A site made mostly of loops, with charged side chains lying among aliphatic and aromatic ones, poses a chemical problem: a binder must cover nonpolar surface without stripping water from polar groups that then find no partner. The site here belonged to a high-potential iron-sulfur protein from Pseudomonadota, and the binder was a nanobody. All structures and binding effects came from computation, and none was measured.

Target sequence: MVSRRNFVKLAAVSASVPLLGQVSLSASAAEKVPADDPAALSLKYVEVASDATRTDKGGVAGADQICGNCRFYADSDTPDWGGCVLFQNRLVAKGGWCVGWVPAT

Starting nanobody: QVQLQESGGGLVQPGGSLRLSCAASGSTSGLIEIGWYRQAPGKQRELVAAILIYDMLEYADSVKGRFTISRDNAKNTVYLQMNSLKPEDTAVYYCTANDAEENREYWGQGTQVTVSS

Here is the predicted structure of the unmutated complex.
Amino acid sequence: MVSRRNFVKLAAVSASVPLLGQVSLSASAAEKVPADDPAALSLKYVEVASDATRTDKGGVAGADQICGNCRFYADSDTPDWGGCVLFQNRLVAKGGWCVGWVPAT
Amino acid sequence: QVQLQESGGGLVQPGGSLRLSCAASGSTSGLIEIGWYRQAPGKQRELVAAILIYDMLEYADSVKGRFTISRDNAKNTVYLQMNSLKPEDTAVYYCTANDAEENREYWGQGTQVTVSS
Repeated sequence: MVSRRNFVKLAAVSASVPLLGQVSLSASAAEKVPADDPAALSLKYVEVASDATRTDKGGVAGADQICGNCRFYADSDTPDWGGCVLFQNRLVAKGGWCVGWVPAT
Repeated sequence: QVQLQESGGGLVQPGGSLRLSCAASGSTSGLIEIGWYRQAPGKQRELVAAILIYDMLEYADSVKGRFTISRDNAKNTVYLQMNSLKPEDTAVYYCTANDAEENREYWGQGTQVTVSS
């Protein structure tokens, strides 16, 4: 029945597909956020925080703000890189920054 | 500029439910996060739940499975449905927003939630 297969394709397609996105895949082998990523561009992400203009926020001086002390950051097995919730847990530089920054505490 | 107005707090028995509302007004197009923090007496404020860009959701571990955050874009209103409330949920709940355009946090005035028999 071709239409059933088409339904399945559509459903599977949804790609929940994640097949690739199967949690284990994404969670353990997250890639670094590319420079041309739409979210990175929108959030003005930089891999070196001093390349950005950072204003005081959340009681933390702009010059002290880095991904490594952001609420959204989690250390990873890759030194100096960690997952960021705003980038779907893809890796950002620990010394980086973006306009989404908020203090860890 | 953004204004946040919370409502829906109150006194409830353990095991009960409340729904908090946060009406956002002003220039909201730059918001990348809107959600809820809470602060109990003598404690630091803590994240409760947030809606992020691309409709990603974040919850504190202590509320997962009990609280649900949702949004009505037509009303510019965010809701926090709080079920199975416990005395340790007692706190002032603040609506908060993170504005990427202005690189700024906004906070409402807070609404008290008290869970007590």

Residues were numbered sequentially along each chain, not by an antibody scheme. Each variant was made from the template, the best design up to that point.

Replacing glutamate 105 with aspartate in CDR3 reduced predicted binding. Glu105 had rested against target Lys57, whereas the variant could not be placed reliably. Aspartate kept the charge but had one methylene fewer, suggesting that reach or nonpolar surface mattered here.

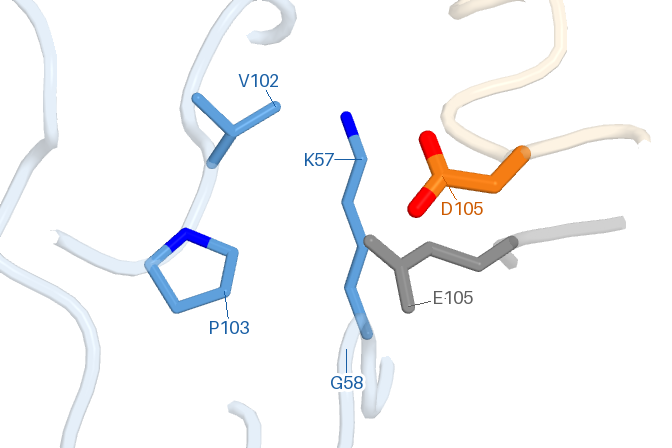
Glutamate 105 to aspartate, with the old side chain gray, the new one orange, and target Lys57, Gly58, Val102 and Pro103 blue. Here and below, any dashes link polar atoms that lie close in one sampled model; the text follows the consensus of the predictions, so the two can differ.

Asparagine 103 to threonine, also in CDR3, scored below the template. The asparagine had hydrogen-bonded to target Thr55 and Lys57 and lain against Trp97. No dependable pose emerged, but the shorter, branched threonine probably could not reproduce those bonds.

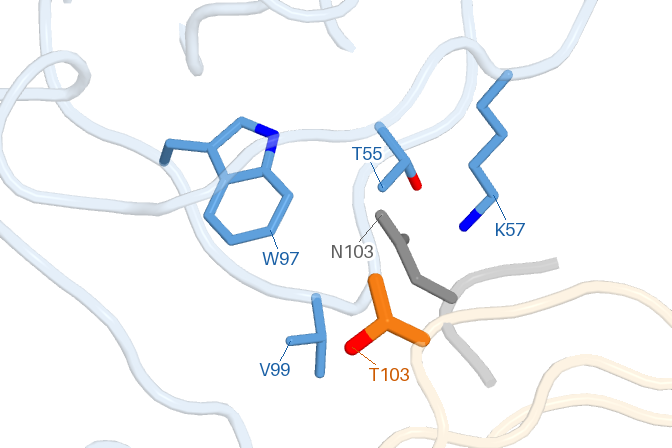
Asparagine 103 to threonine, with target Thr55, Lys57, Trp97 and Val99.

For asparagine 98 to leucine in CDR3, the predicted effect was negative. Asn98 had touched target Val102 and hydrogen-bonded to Lys57 and the Gly100 backbone. The variant's placement was uncertain, but leucine, similar in size and lacking the amide, would presumably have left those polar groups unpaired.

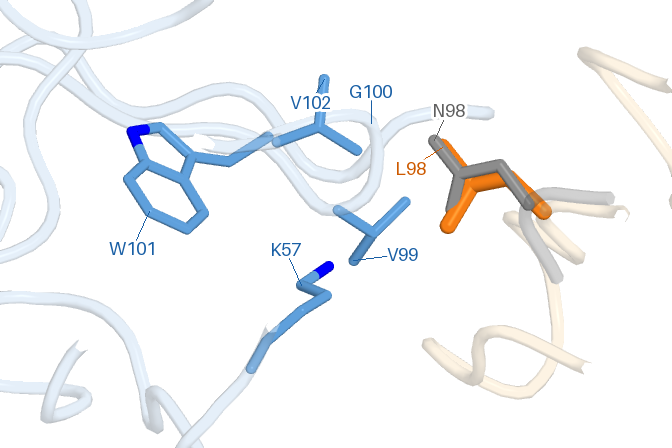
Asparagine 98 to leucine, with target Lys57, Gly100 and Val102.

In CDR2, leucine 52 to glutamine ranked worse. Leu52 had packed against the ring of target Phe72, and the variant found no clear binding mode. A polar amide was likely a poorer cover for that aromatic surface.

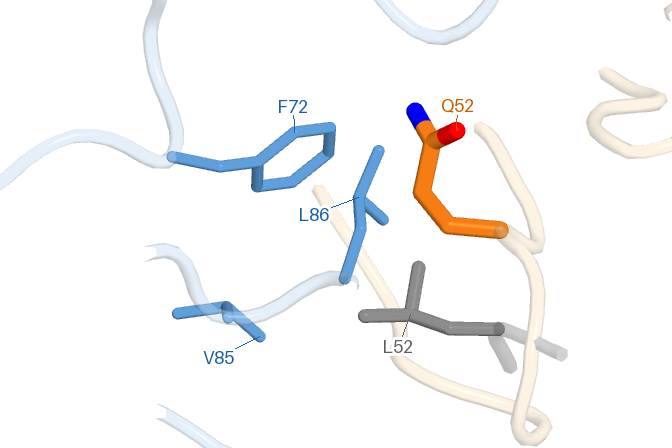
Leucine 52 to glutamine, with target Phe72, Val85 and Leu86.

A variant combining isoleucine 53 to valine, tyrosine 54 to aspartate and asparagine 98 to leucine ranked far worse. In CDR2, Ile53 had contacted target Leu86, while Tyr54 had only grazed Ala39. Losing the Asn98 amide probably contributed again, but without a trustworthy pose the further decline could not be assigned to either CDR2 replacement.

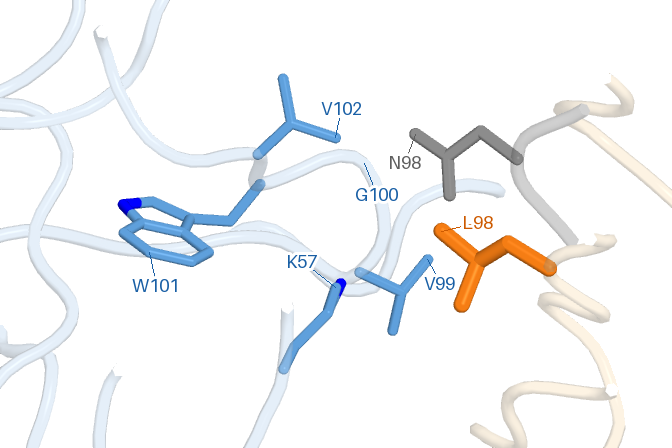
Asparagine 98 to leucine, beside target Lys57 and Val99 through Val102.

Together, methionine 56 to arginine, asparagine 103 to aspartate and arginine 104 to glutamate greatly reduced predicted binding. Met56 in CDR2 had only brushed target Val85, Leu86 and Gln88, as Arg104 in CDR3 had brushed Lys57. The hydrogen-bonding Asn103 seemed the costliest loss, although the new geometry was unresolved and no replacement was isolated.

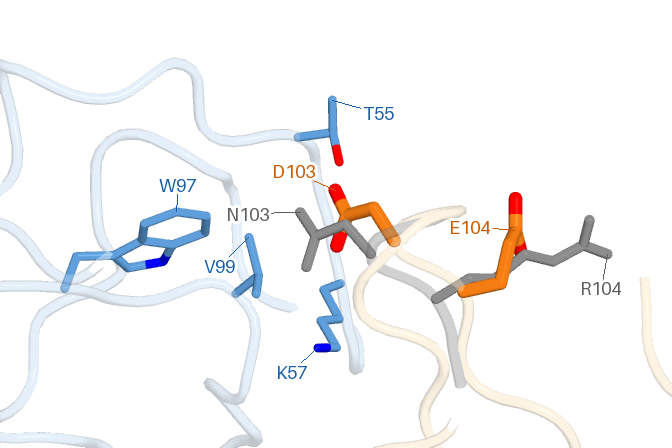
Asparagine 103 to aspartate and arginine 104 to glutamate, overlaid on the template's pose, with target Thr55, Lys57 and Trp97.

Glutamate 33 to leucine in CDR1 left predicted binding essentially unchanged. A salt bridge to target Arg71 gave way to packing against Phe72, and binder Ala100 gained a backbone hydrogen bond to target Lys44. However, binder Tyr37 and Asn98 lost their hydrogen bonds to Arg71 and Lys57, respectively, and binder Ile32 parted from Gly100. Gains and losses apparently cancelled, and the starting design remained the template.

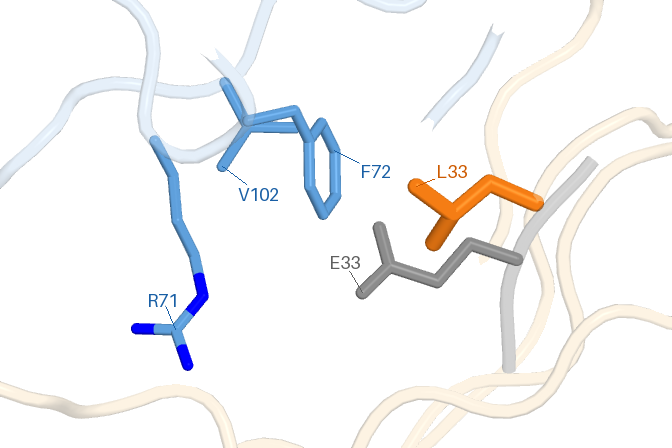
Glutamate 33 to leucine, with target Arg71, Phe72 and Val102.

Arginine 104 to tyrosine was predicted to improve binding, and this variant became the template. Both side chains merely skimmed target Lys57, so the local contacts did not explain the gain. Elsewhere, binder Ile32 picked up contact with target Leu86.

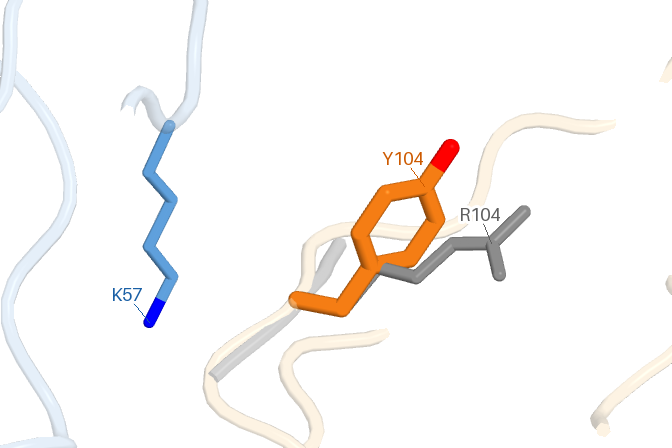
Arginine 104 to tyrosine, with target Lys57.

Isoleucine 53 to tryptophan, asparagine 103 to arginine and glutamate 105 to arginine jointly scored far below the template. The complex could not be modelled with confidence. Plausibly, tryptophan was too bulky where Ile53 had met target Leu86, or the arginines, both replacing partners of target Lys57, were repelled by its charge.

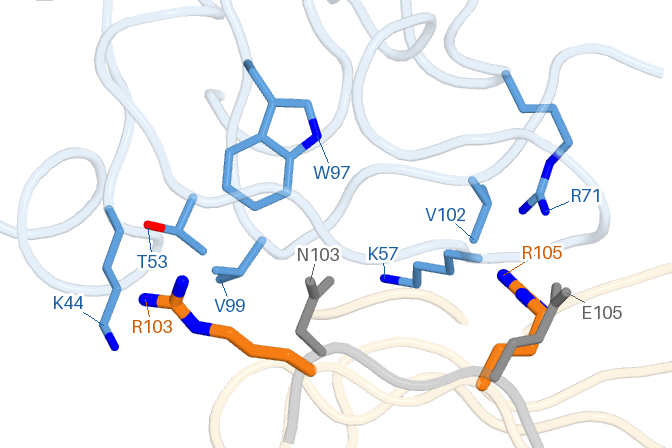
Asparagine 103 and glutamate 105 each to arginine, overlaid on the template's pose, with target Lys57, Trp97, Val99 and Val102.

The predicted effect of leucine 52 to phenylalanine, alanine 100 to valine and glutamate 105 to histidine was strongly negative. The original residues had lain against target Phe72, Val99 and Lys57, respectively. Each replacement added bulk, so crowding was possible, but no reliable structure showed where.

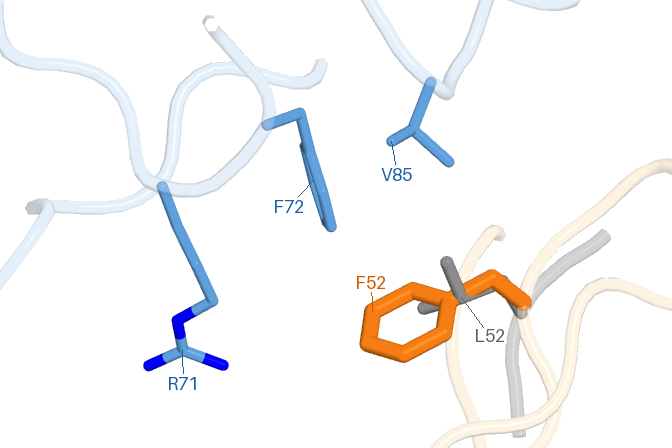
Leucine 52 to phenylalanine, with target Arg71, Phe72 and Val85.

Methionine 56 to isoleucine ranked about level with the template and was not kept. Met56 by now packed against target Val85, and isoleucine did likewise, suggesting that either nonpolar chain sufficed. The pose shifted and binder Glu58 reached target Phe72, without evident benefit.

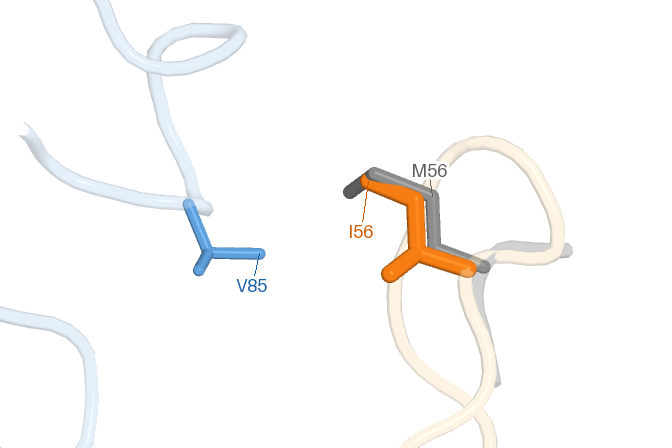
Methionine 56 to isoleucine, with target Val85.

With glutamate 105 to isoleucine, predicted binding was greatly improved, and the replacement was carried forward. Ile105 kept the contact with target Lys57 and added Val102, while the pose shifted and binder Leu52 gained target Val85. Glutamate had packed against the lysine without forming a salt bridge. Because a lysine side chain is hydrocarbon up to its tip, it probably formed a nonpolar patch with Val102 that suited isoleucine better.

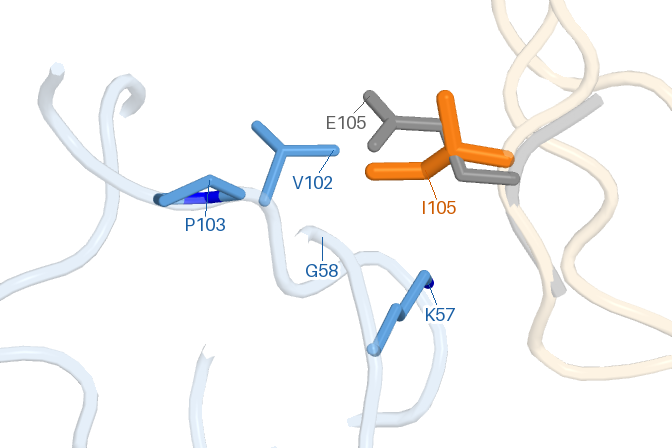
Glutamate 105 to isoleucine, with target Lys57, Gly58, Val102 and Pro103.

The CDR2 combination of leucine 52 to isoleucine, tyrosine 54 to threonine and methionine 56 to valine scored above the template and took its place. Ile52 still covered target Phe72 and Val85, Val56 still met Val85, and Thr54 stayed peripheral. Binder Glu33 and Asn103 gained packing against target Phe72 and Val99, while binder Ile32, Ile53 and Asn98 lost it with Leu43, Leu86 and Val102, respectively. The branched residues may have seated the loop better, but none could be credited alone.

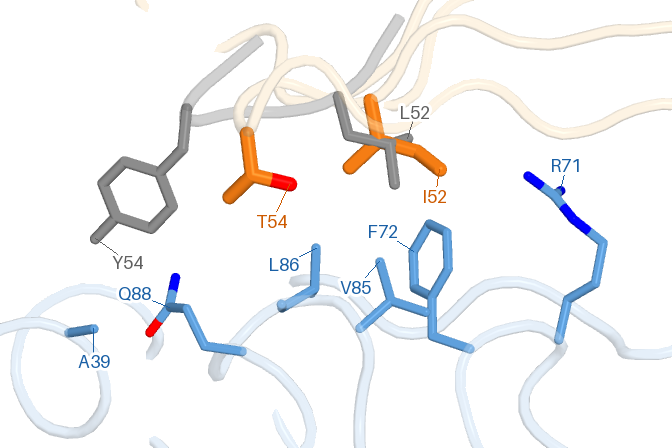
Leucine 52 to isoleucine and tyrosine 54 to threonine, with target Phe72, Val85, Leu86 and Gln88.

On this template, asparagine 98 to leucine was predicted to impair binding severely. The amide that bonded to target Lys57 and the Gly100 backbone was removed, and again no credible pose remained. Similar outcomes in different backgrounds argued that these hydrogen bonds anchored CDR3.

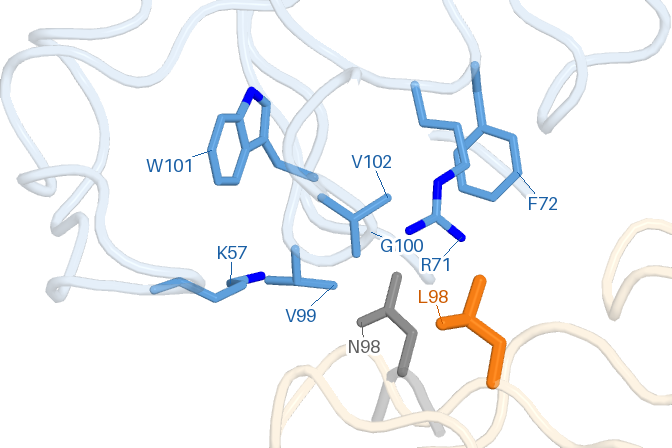
Asparagine 98 to leucine, with target Lys57, Arg71, Phe72 and Gly100.

Isoleucine 105 to aspartate ranked far worse. Ile105 had covered target Lys57 and Val102, and the variant had no well-defined placement. The nearby positive charge apparently could not compensate for putting a short carboxylate on nonpolar surface.

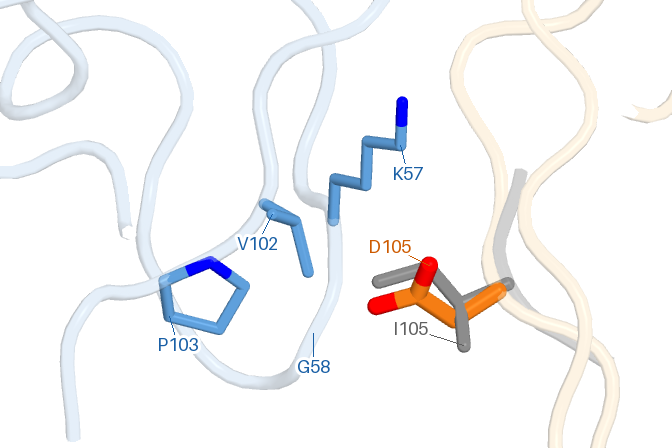
Isoleucine 105 to aspartate, overlaid on the template's pose, with target Lys57 and Val102.

Returning tyrosine 104 to arginine had a roughly neutral predicted effect, and tyrosine stayed. Either residue made only glancing contact with target Lys57. The earlier advantage of tyrosine thus seemed to depend on the rest of the design.

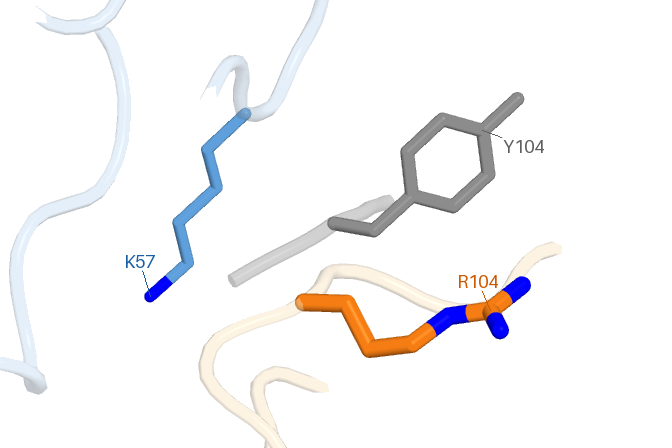
Tyrosine 104 to arginine, with target Lys57.

The best design carried the replacements Ile52, Thr54, Val56, Tyr104 and Ile105. It ranked far better than the starting nanobody, and its interface was predicted with confidence.

Final nanobody: QVQLQESGGGLVQPGGSLRLSCAASGSTSGLIEIGWYRQAPGKQRELVAAIIITDVLEYADSVKGRFTISRDNAKNTVYLQMNSLKPEDTAVYYCTANDAEENYIYWGQGTQVTVSS

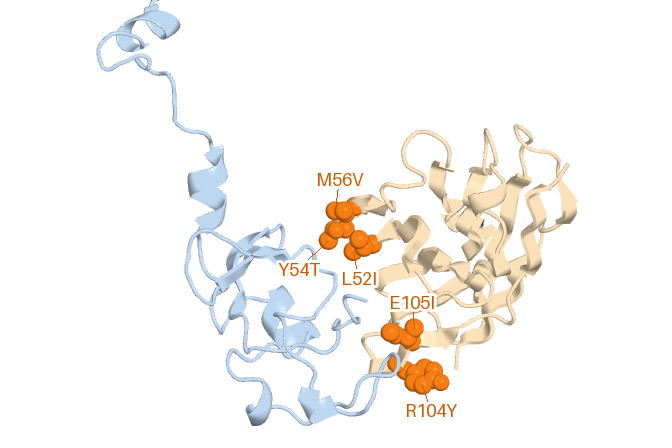
The final complex, with the target pale blue, the binder pale orange, and side chains that differ from the start as orange spheres.

Overall, the predictions favored a CDR3 that met both the polar and nonpolar parts of target Lys57. Binder Asn98 and Asn103 hydrogen-bonded to it, with Asn98 also holding the Gly100 backbone and Asn103 resting on Trp97 and Val99, while the aliphatic Ile105 packed against it and Val102. In CDR2, they favored aliphatic side chains at 52, over target Phe72 and Val85, and at the more tolerant 56, over Val85. Binder Ile32 and Ala100 added further packing. Target Arg71 was held by salt bridges from binder Glu33 and Glu58, a hydrogen bond from Tyr37 and packing from Leu47, although Glu33 could give way to leucine. Binder positions 54 and 104 stayed at the margin. The predictions disfavored replacing either asparagine, putting glutamine at 52 or aspartate at 105, and introducing several bulky or charged side chains at once.